The target is a PepSY domain-containing protein from Phyllobacterium.

Target sequence: MTRNTMQTAPADLQLACSSAAATKFGGDHASALPVSSAAVDGGKYQIILEAKGQRSTCLIDQAGTVLSLEKV

Starting antibody Fv, with heavy (HC) and light (LC) chains each numbered sequentially: VH: EVQLVQSGPELKKPGASVKVSCKASGYNLTGPFLNWVRQAPGQGLEWMGWIYIEYRLITYADDFKGRFVFSLDTSVSTAYLQISSLKAEDTAVYYCERYRGIDNWGQGTLVTVSS VL: DIQVTQSPSSLSASVGDRVTITCITSTDVGDHLNWYQQKPGKVPKLLISGASTLQPGVPSRFSGSGSGTDFTLTISSLQPEDVATYYCLQYGDLPRTFGQGTKVEIK

In silico complex, binder last:
Amino acid sequence: MTRNTMQTAPADLQLACSSAAATKFGGDHASALPVSSAAVDGGKYQIILEAKGQRSTCLIDQAGTVLSLEKV
Amino acid sequence: EVQLVQSGPELKKPGASVKVSCKASGYNLTGPFLNWVRQAPGQGLEWMGWIYIEYRLITYADDFKGRFVFSLDTSVSTAYLQISSLKAEDTAVYYCERYRGIDNWGQGTLVTVSS
Amino acid sequence: DIQVTQSPSSLSASVGDRVTITCITSTDVGDHLNWYQQKPGKVPKLLISGASTLQPGVPSRFSGSGSGTDFTLTISSLQPEDVATYYCLQYGDLPRTFGQGTKVEIK
């Protein structure tokens, strides 16, 4: 069994998190991009976004619902 | 229980435009992604793209960048697919689809483009 | 774009036969692959999500397996109502891409 890409969120979800951060935070986060993703409990993904040295954390489910989104 | 109801069939000439609607019946159009899928007669399914409803983010597959435009009117719980400069090869059934715990497909809209 | 190659293009089998359909993706998509059934004249229906998760209401004779680039849909005992075209869809990367379909018929 390989696990390499099973930890990586589908590209749709990564893009959804970037869009959510751009909308919620604006400013420098208008250009936020995923820098890491990991599968977490309950079939969810945690995605770390970065824009101009600032980070935010996006928790998203498999349907694409952003469950939390916070600046670091 | 929530259903996606699409507009009726369209007969168009090359060069015209068409706007296909996809309405969530009885409830708000919710769920993060609404997909559009094309099926030409006797052919397979083609993913055209999606709109991420909450943030109005749109992604098109490469073959559908240009003449194909997705939009939303959340006040009437309706998504739209507009196709401009219609060509004969645009003849197909167009489906809207979303997943929110349960997979829901619209009934399809046949667009026929012929002289 | 990730190419998805489905095989066979069509097959004909007897009621009760074990049927196997494969999808191969040009790039590793993890388990991000769905299987759909489209009966003649009907809209597509999701059977299996995430390579192996059977959807509610789908008969247990359907199963999915695989990860990475090689995926299989199995019908353990083909029934007359399983006459349909079957499609896989990868959603690991954008754009999402369908396989070209496998038409299943009864002999």

All structures and binding outcomes here were computed, and none was measured.

## Candidate 1: HC 32 and 99

HC P32R with HC Y99S was expected to leave affinity for the target about intact. The proline had rested against target A63 and G64, whereas arginine only grazed A63, and serine gave up the tyrosine's contact with A63. New contacts elsewhere, including a salt bridge from HC R100 to target D12, may have offset these losses. The starting design remained the parent.

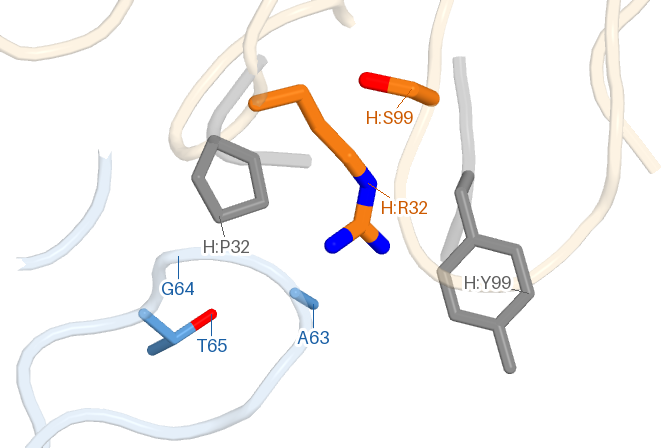
HC P32R and Y99S near target A63, G64 and T65, with old side chains gray, new ones orange and target residues blue. Dashes in these pictures mark polar contacts in a single prediction; the text goes by what most predictions agree on, which may be fewer bonds.

## Candidate 2: LC 91 and 93

For LC Y91R with LC D93N, predicted binding was flat. Arginine traded the tyrosine's packing against target P10 for a salt bridge to target D12 and a hydrogen bond to the target Q62 backbone. LC 93 stayed at the fringe. Meanwhile HC F33 and W50 lost touch with target L13 and L15, so the polar gains perhaps just paid for lost hydrophobic contact. Neither edit was kept.

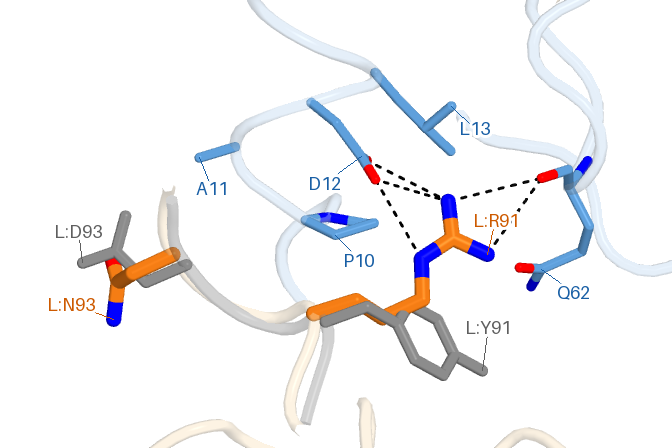
LC Y91R and D93N with target P10, A11, D12 and Q62.

## Candidate 3: HC 52 and LC 30

Computationally, the binder carrying HC Y52F and LC G30N bound less well than the parent. HC Y52 had lain against target A16 and G64 and hydrogen-bonded to the G64 backbone, while LC G30 only brushed target T5 and M6. The variant could not be placed reliably. Losing the tyrosine hydroxyl is a plausible cause, although the edits were not separated.

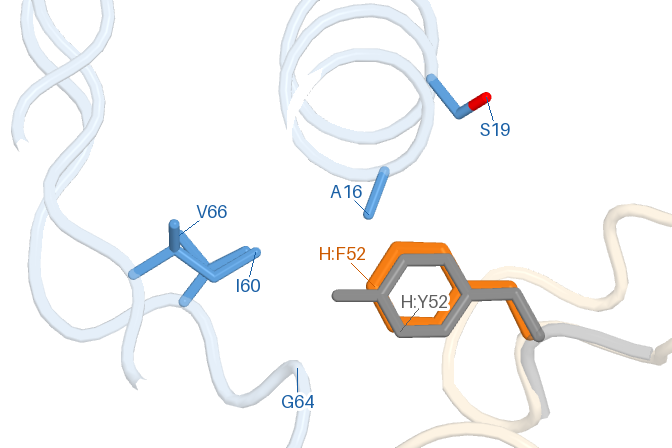
HC Y52F with target A16, S19 and G64.

## Candidate 4: LC 32 and 92

In the model, LC H32Y with LC G92T made the binder less sticky toward the target. The histidine had touched target P10 and hydrogen-bonded to the target T8 backbone, and the glycine had made a main-chain hydrogen bond with target A11. No trustworthy pose showed what became of these contacts.

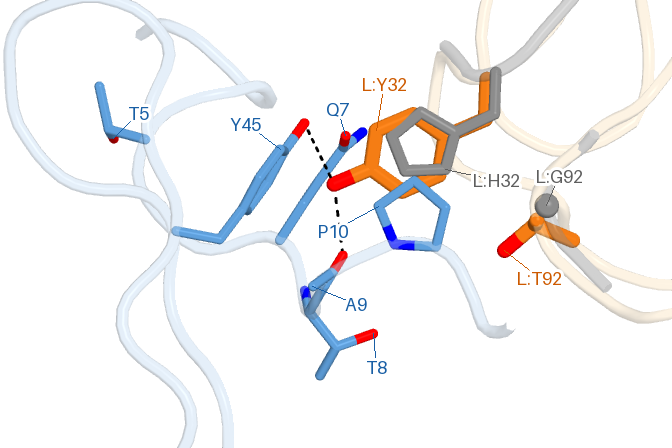
LC H32Y and G92T with target T8, P10 and Y45.

## Candidate 5: LC 32

The variant with LC H32Y alone was predicted to bind far worse. Its placement was uncertain, but in this parent the larger ring apparently could not stand in for histidine against target T8 and P10.

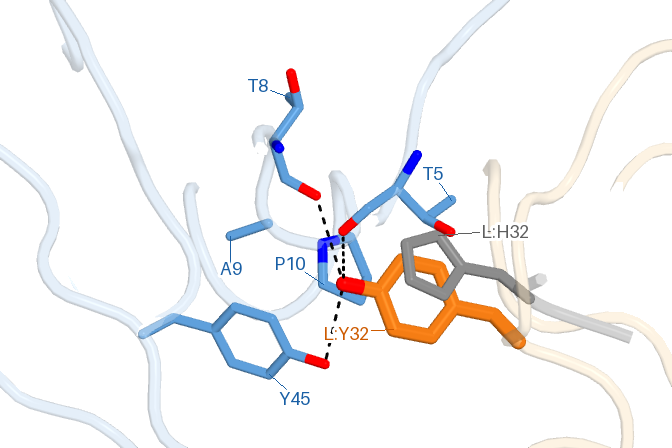
LC H32Y with target T8, P10 and Y45.

## Candidate 6: LC 30 and 32

LC G30L with LC H32S was expected to lower affinity sharply, and gave no dependable pose. Serine may be too short to reach target T8 and P10 as histidine had. Leucine also added bulk and reduced backbone freedom near target T5 and M6, so either edit could be responsible.

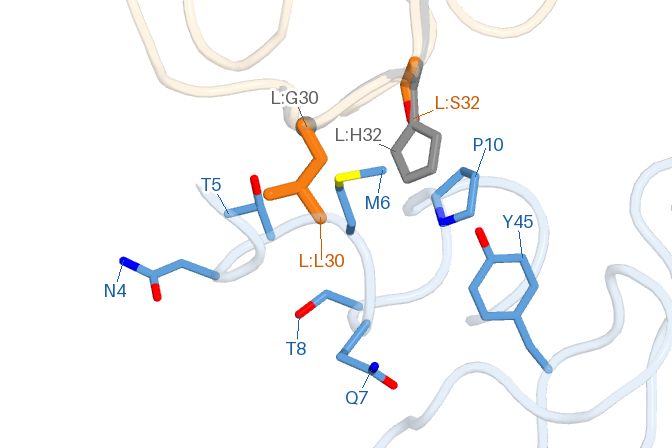
LC G30L and H32S laid onto the parent's pose, with target T5, M6, T8 and P10.

## Candidate 7: HC 52 and 55

For HC Y52E with HC Y55T, predicted binding was steeply down. The tyrosines had covered target A16, A20 and T23 along one face of a helix. The new arrangement was unresolved, but a carboxylate and a short threonine would presumably cover that largely nonpolar surface poorly.

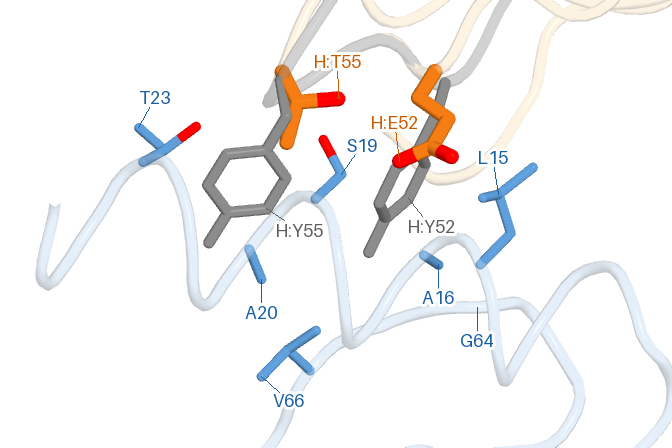
HC Y52E and Y55T laid onto the parent's pose, with target A16, A20, T23 and G64.

## Candidate 8: HC 52 and LC 30

Computationally, the binder carrying HC Y52M and LC G30T bound much less well than the parent and had no settled pose. Like phenylalanine, methionine is hydrophobic but lacks the hydroxyl for bonding to the target G64 backbone. That fits a need for tyrosine, though HC 52 was never edited alone, and threonine near target T5 and M6 may have contributed.

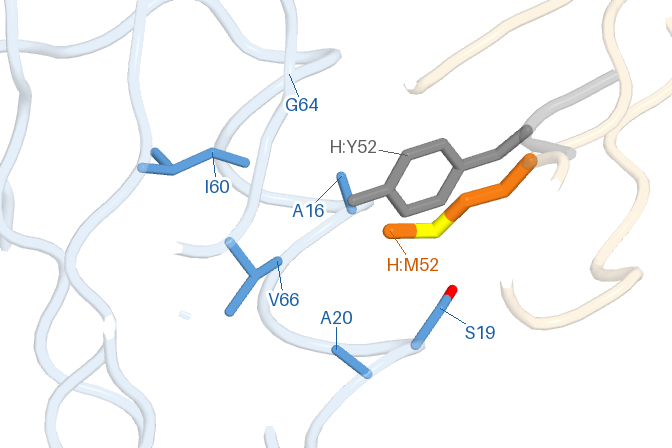
HC Y52M with target A16, I60 and G64.

## Candidate 9: HC 32 and 33

HC P32K with HC F33Y left the modelled binder less sticky. Both original residues had leaned on target A63 and G64, with the phenylalanine also reaching target D12 and L13. Added charge or a hydroxyl may sit badly there, but the variant's geometry was too uncertain to tell.

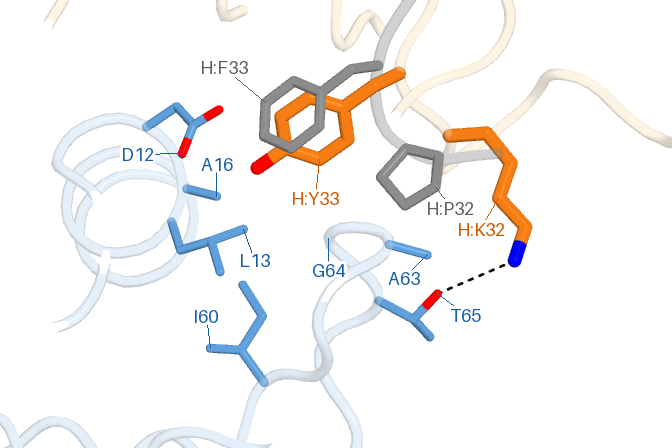
HC P32K and F33Y with target D12, L13, A63 and G64.

## Candidate 10: LC 94

The LC L94V variant probably bound worse, going by the prediction. Leucine had contacted target A11 and D12 at the start of the helix, which the shorter valine may fail to reach, though no reliable pose confirmed this. The starting design was still the parent.

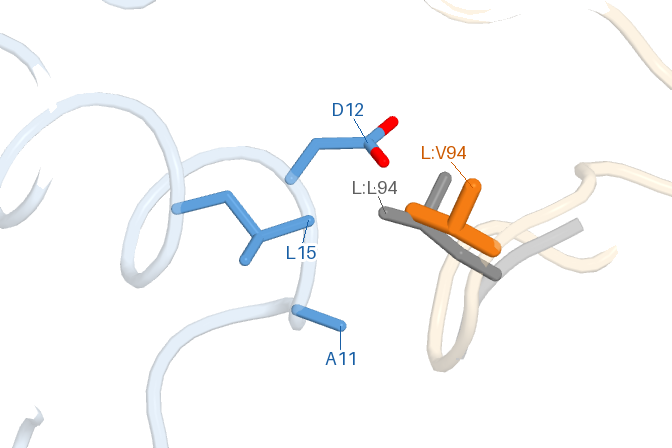
LC L94V with target A11, D12 and L15.

## Candidate 11: LC 32 and 92

LC H32Y with LC G92F was expected to raise affinity, and this became the parent. Tyrosine kept the contact with target P10 and exchanged histidine's bond to the T8 backbone for hydrogen bonds to target Y45 and Q62. Phenylalanine preserved the main-chain bond to target A11 and laid a ring over target T8 and P10. Elsewhere, HC R100 engaged target D12 and L13, while LC D28 released target T5.

LC H32Y had been unfavorable both alone and with threonine at LC 92, so the phenylalanine made the difference in that background. Its ring may hold the target loop where the tyrosine can find partners. LC G92F was not tried alone.

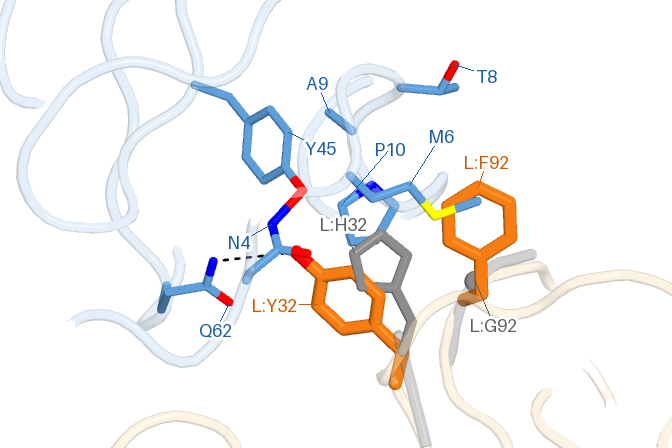
LC H32Y and G92F with target T8, P10, Y45 and Q62.

## Candidate 12: LC 96

For LC R96Y, predicted binding was up, and the edit was carried forward. A salt bridge to target D12 gave way to a hydrogen bond and ring contact with the same residue. LC L94 gained contact with target A11, while HC F33 lost target L13. With HC R100 already pairing with the aspartate, another arginine may have been worth less than a neutral ring that helped enclose it.

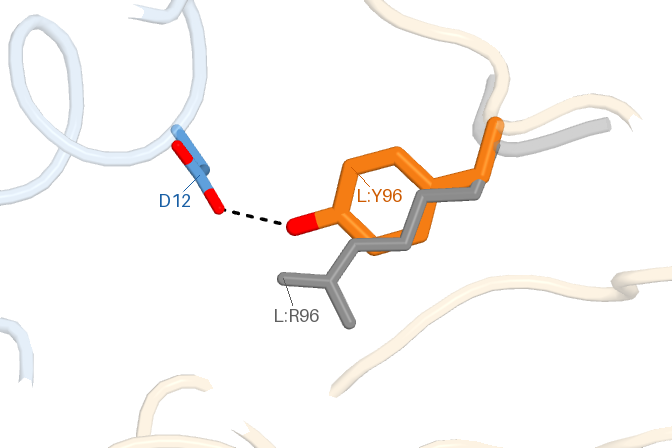
LC R96Y with target D12.

## Candidate 13: HC 33

Computationally, the binder carrying HC F33E bound far less well than the parent. A ring resting against target D12 became a carboxylate close to that aspartate, and the like charges probably repelled. The pose shifted, pulling HC P32 off target A63 and G64, and HC Y55 off target T23.

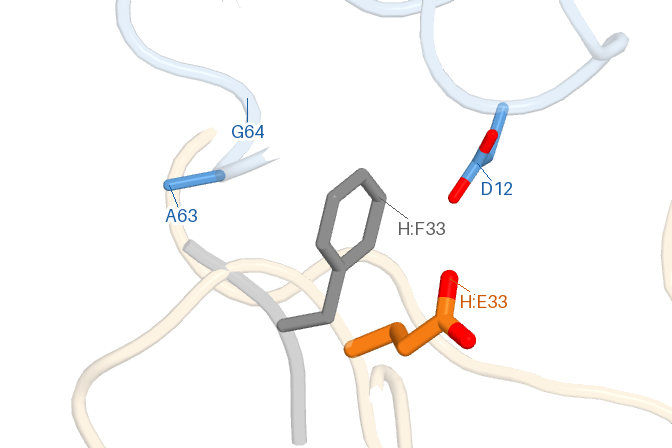
HC F33E with target D12, A63 and G64.

## Candidate 14: HC 100 and LC 91

HC R100K with LC Y91L made the binder much less sticky in the model. Lysine kept the salt bridge to target D12 and the bond to the target Q62 backbone, but lost arginine's packing against target L13 and A63. LC 91 made only glancing contact either way. Around the aspartate, HC Y99 took over from LC Y96. Keeping the charge was evidently not enough, although either edit could have caused the rearrangement.

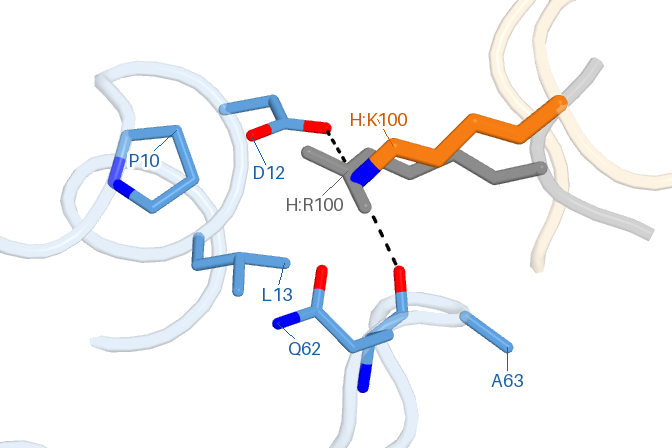
HC R100K with target D12, L13, Q62 and A63.

## Candidate 15: LC 92

The LC F92M variant was predicted to bind far worse. Methionine retained the main-chain bond to target A11 and contact with target T8, but lost target M6 and P10. LC Y32 also let go of target Q62 and bonded to the T8 backbone, as histidine once had. This supports the idea that the rings at LC 32 and 92 work together.

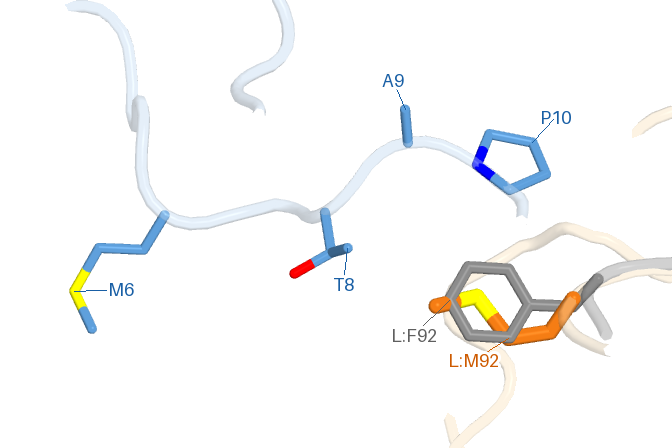
LC F92M with target M6, T8 and P10.

## Candidate 16: HC 99 and LC 30

HC Y99R with LC G30Q was expected to raise affinity, and both edits were kept. Where glycine had merely skimmed target M6, glutamine lay against target Q7 and hydrogen-bonded to it and to the target T8 backbone. HC 99 went from grazing target D12 to making no consistent contact. The contacts point to the glutamine, but neither edit was tested alone.

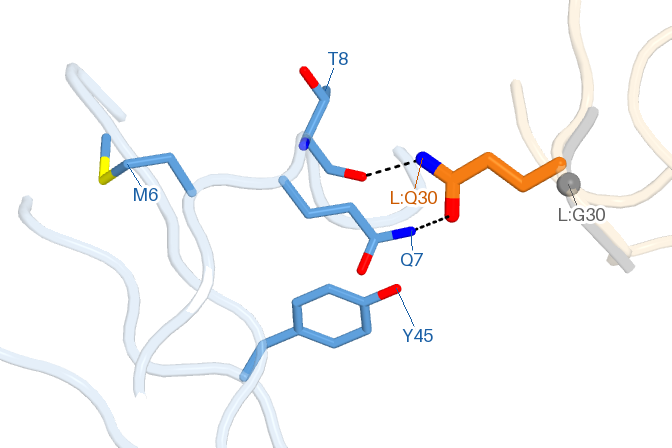
LC G30Q with target M6, Q7, T8 and Y45.

## The final design

Candidate 16 was the best overall, with predicted binding far better than the start. It carried HC Y99R and LC G30Q, H32Y, G92F and R96Y.

Final sequence: VH: EVQLVQSGPELKKPGASVKVSCKASGYNLTGPFLNWVRQAPGQGLEWMGWIYIEYRLITYADDFKGRFVFSLDTSVSTAYLQISSLKAEDTAVYYCERRRGIDNWGQGTLVTVSS VL: DIQVTQSPSSLSASVGDRVTITCITSTDVQDYLNWYQQKPGKVPKLLISGASTLQPGVPSRFSGSGSGTDFTLTISSLQPEDVATYYCLQYFDLPYTFGQGTKVEIK

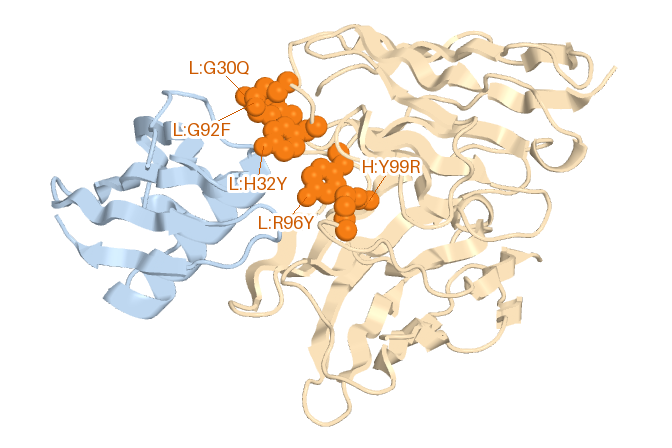
The whole final complex, with the target pale blue, the binder pale orange and side chains that differ from the start as orange spheres.

## What this target wants

The predictions favored surrounding target D12 with an arginine at HC 100, which supplied both charge and packing, and with aromatic rings from HC F33, HC W50 and LC Y96. Along target Q7 to P10, they favored phenylalanine at LC 92 paired with tyrosine at LC 32, which also reached target Y45 and Q62. Glutamine at LC 30 offered further hydrogen bonds. The target helix was covered by LC L94 and HC Y52, Y55 and L57, with HC Y52 also bonding to the target G64 backbone and HC P32 lying against that loop.

The predictions went against an acid beside target D12, valine in place of leucine at LC 94, and tyrosine at LC 32 without the ring at LC 92. Every candidate that replaced HC Y52 also fared worse, though always with a second edit. New salt bridges to target D12 brought no predicted gain in the candidates that gave up tyrosine packing at HC 99 or LC 91, so charge pairing is best judged together with the packing around it.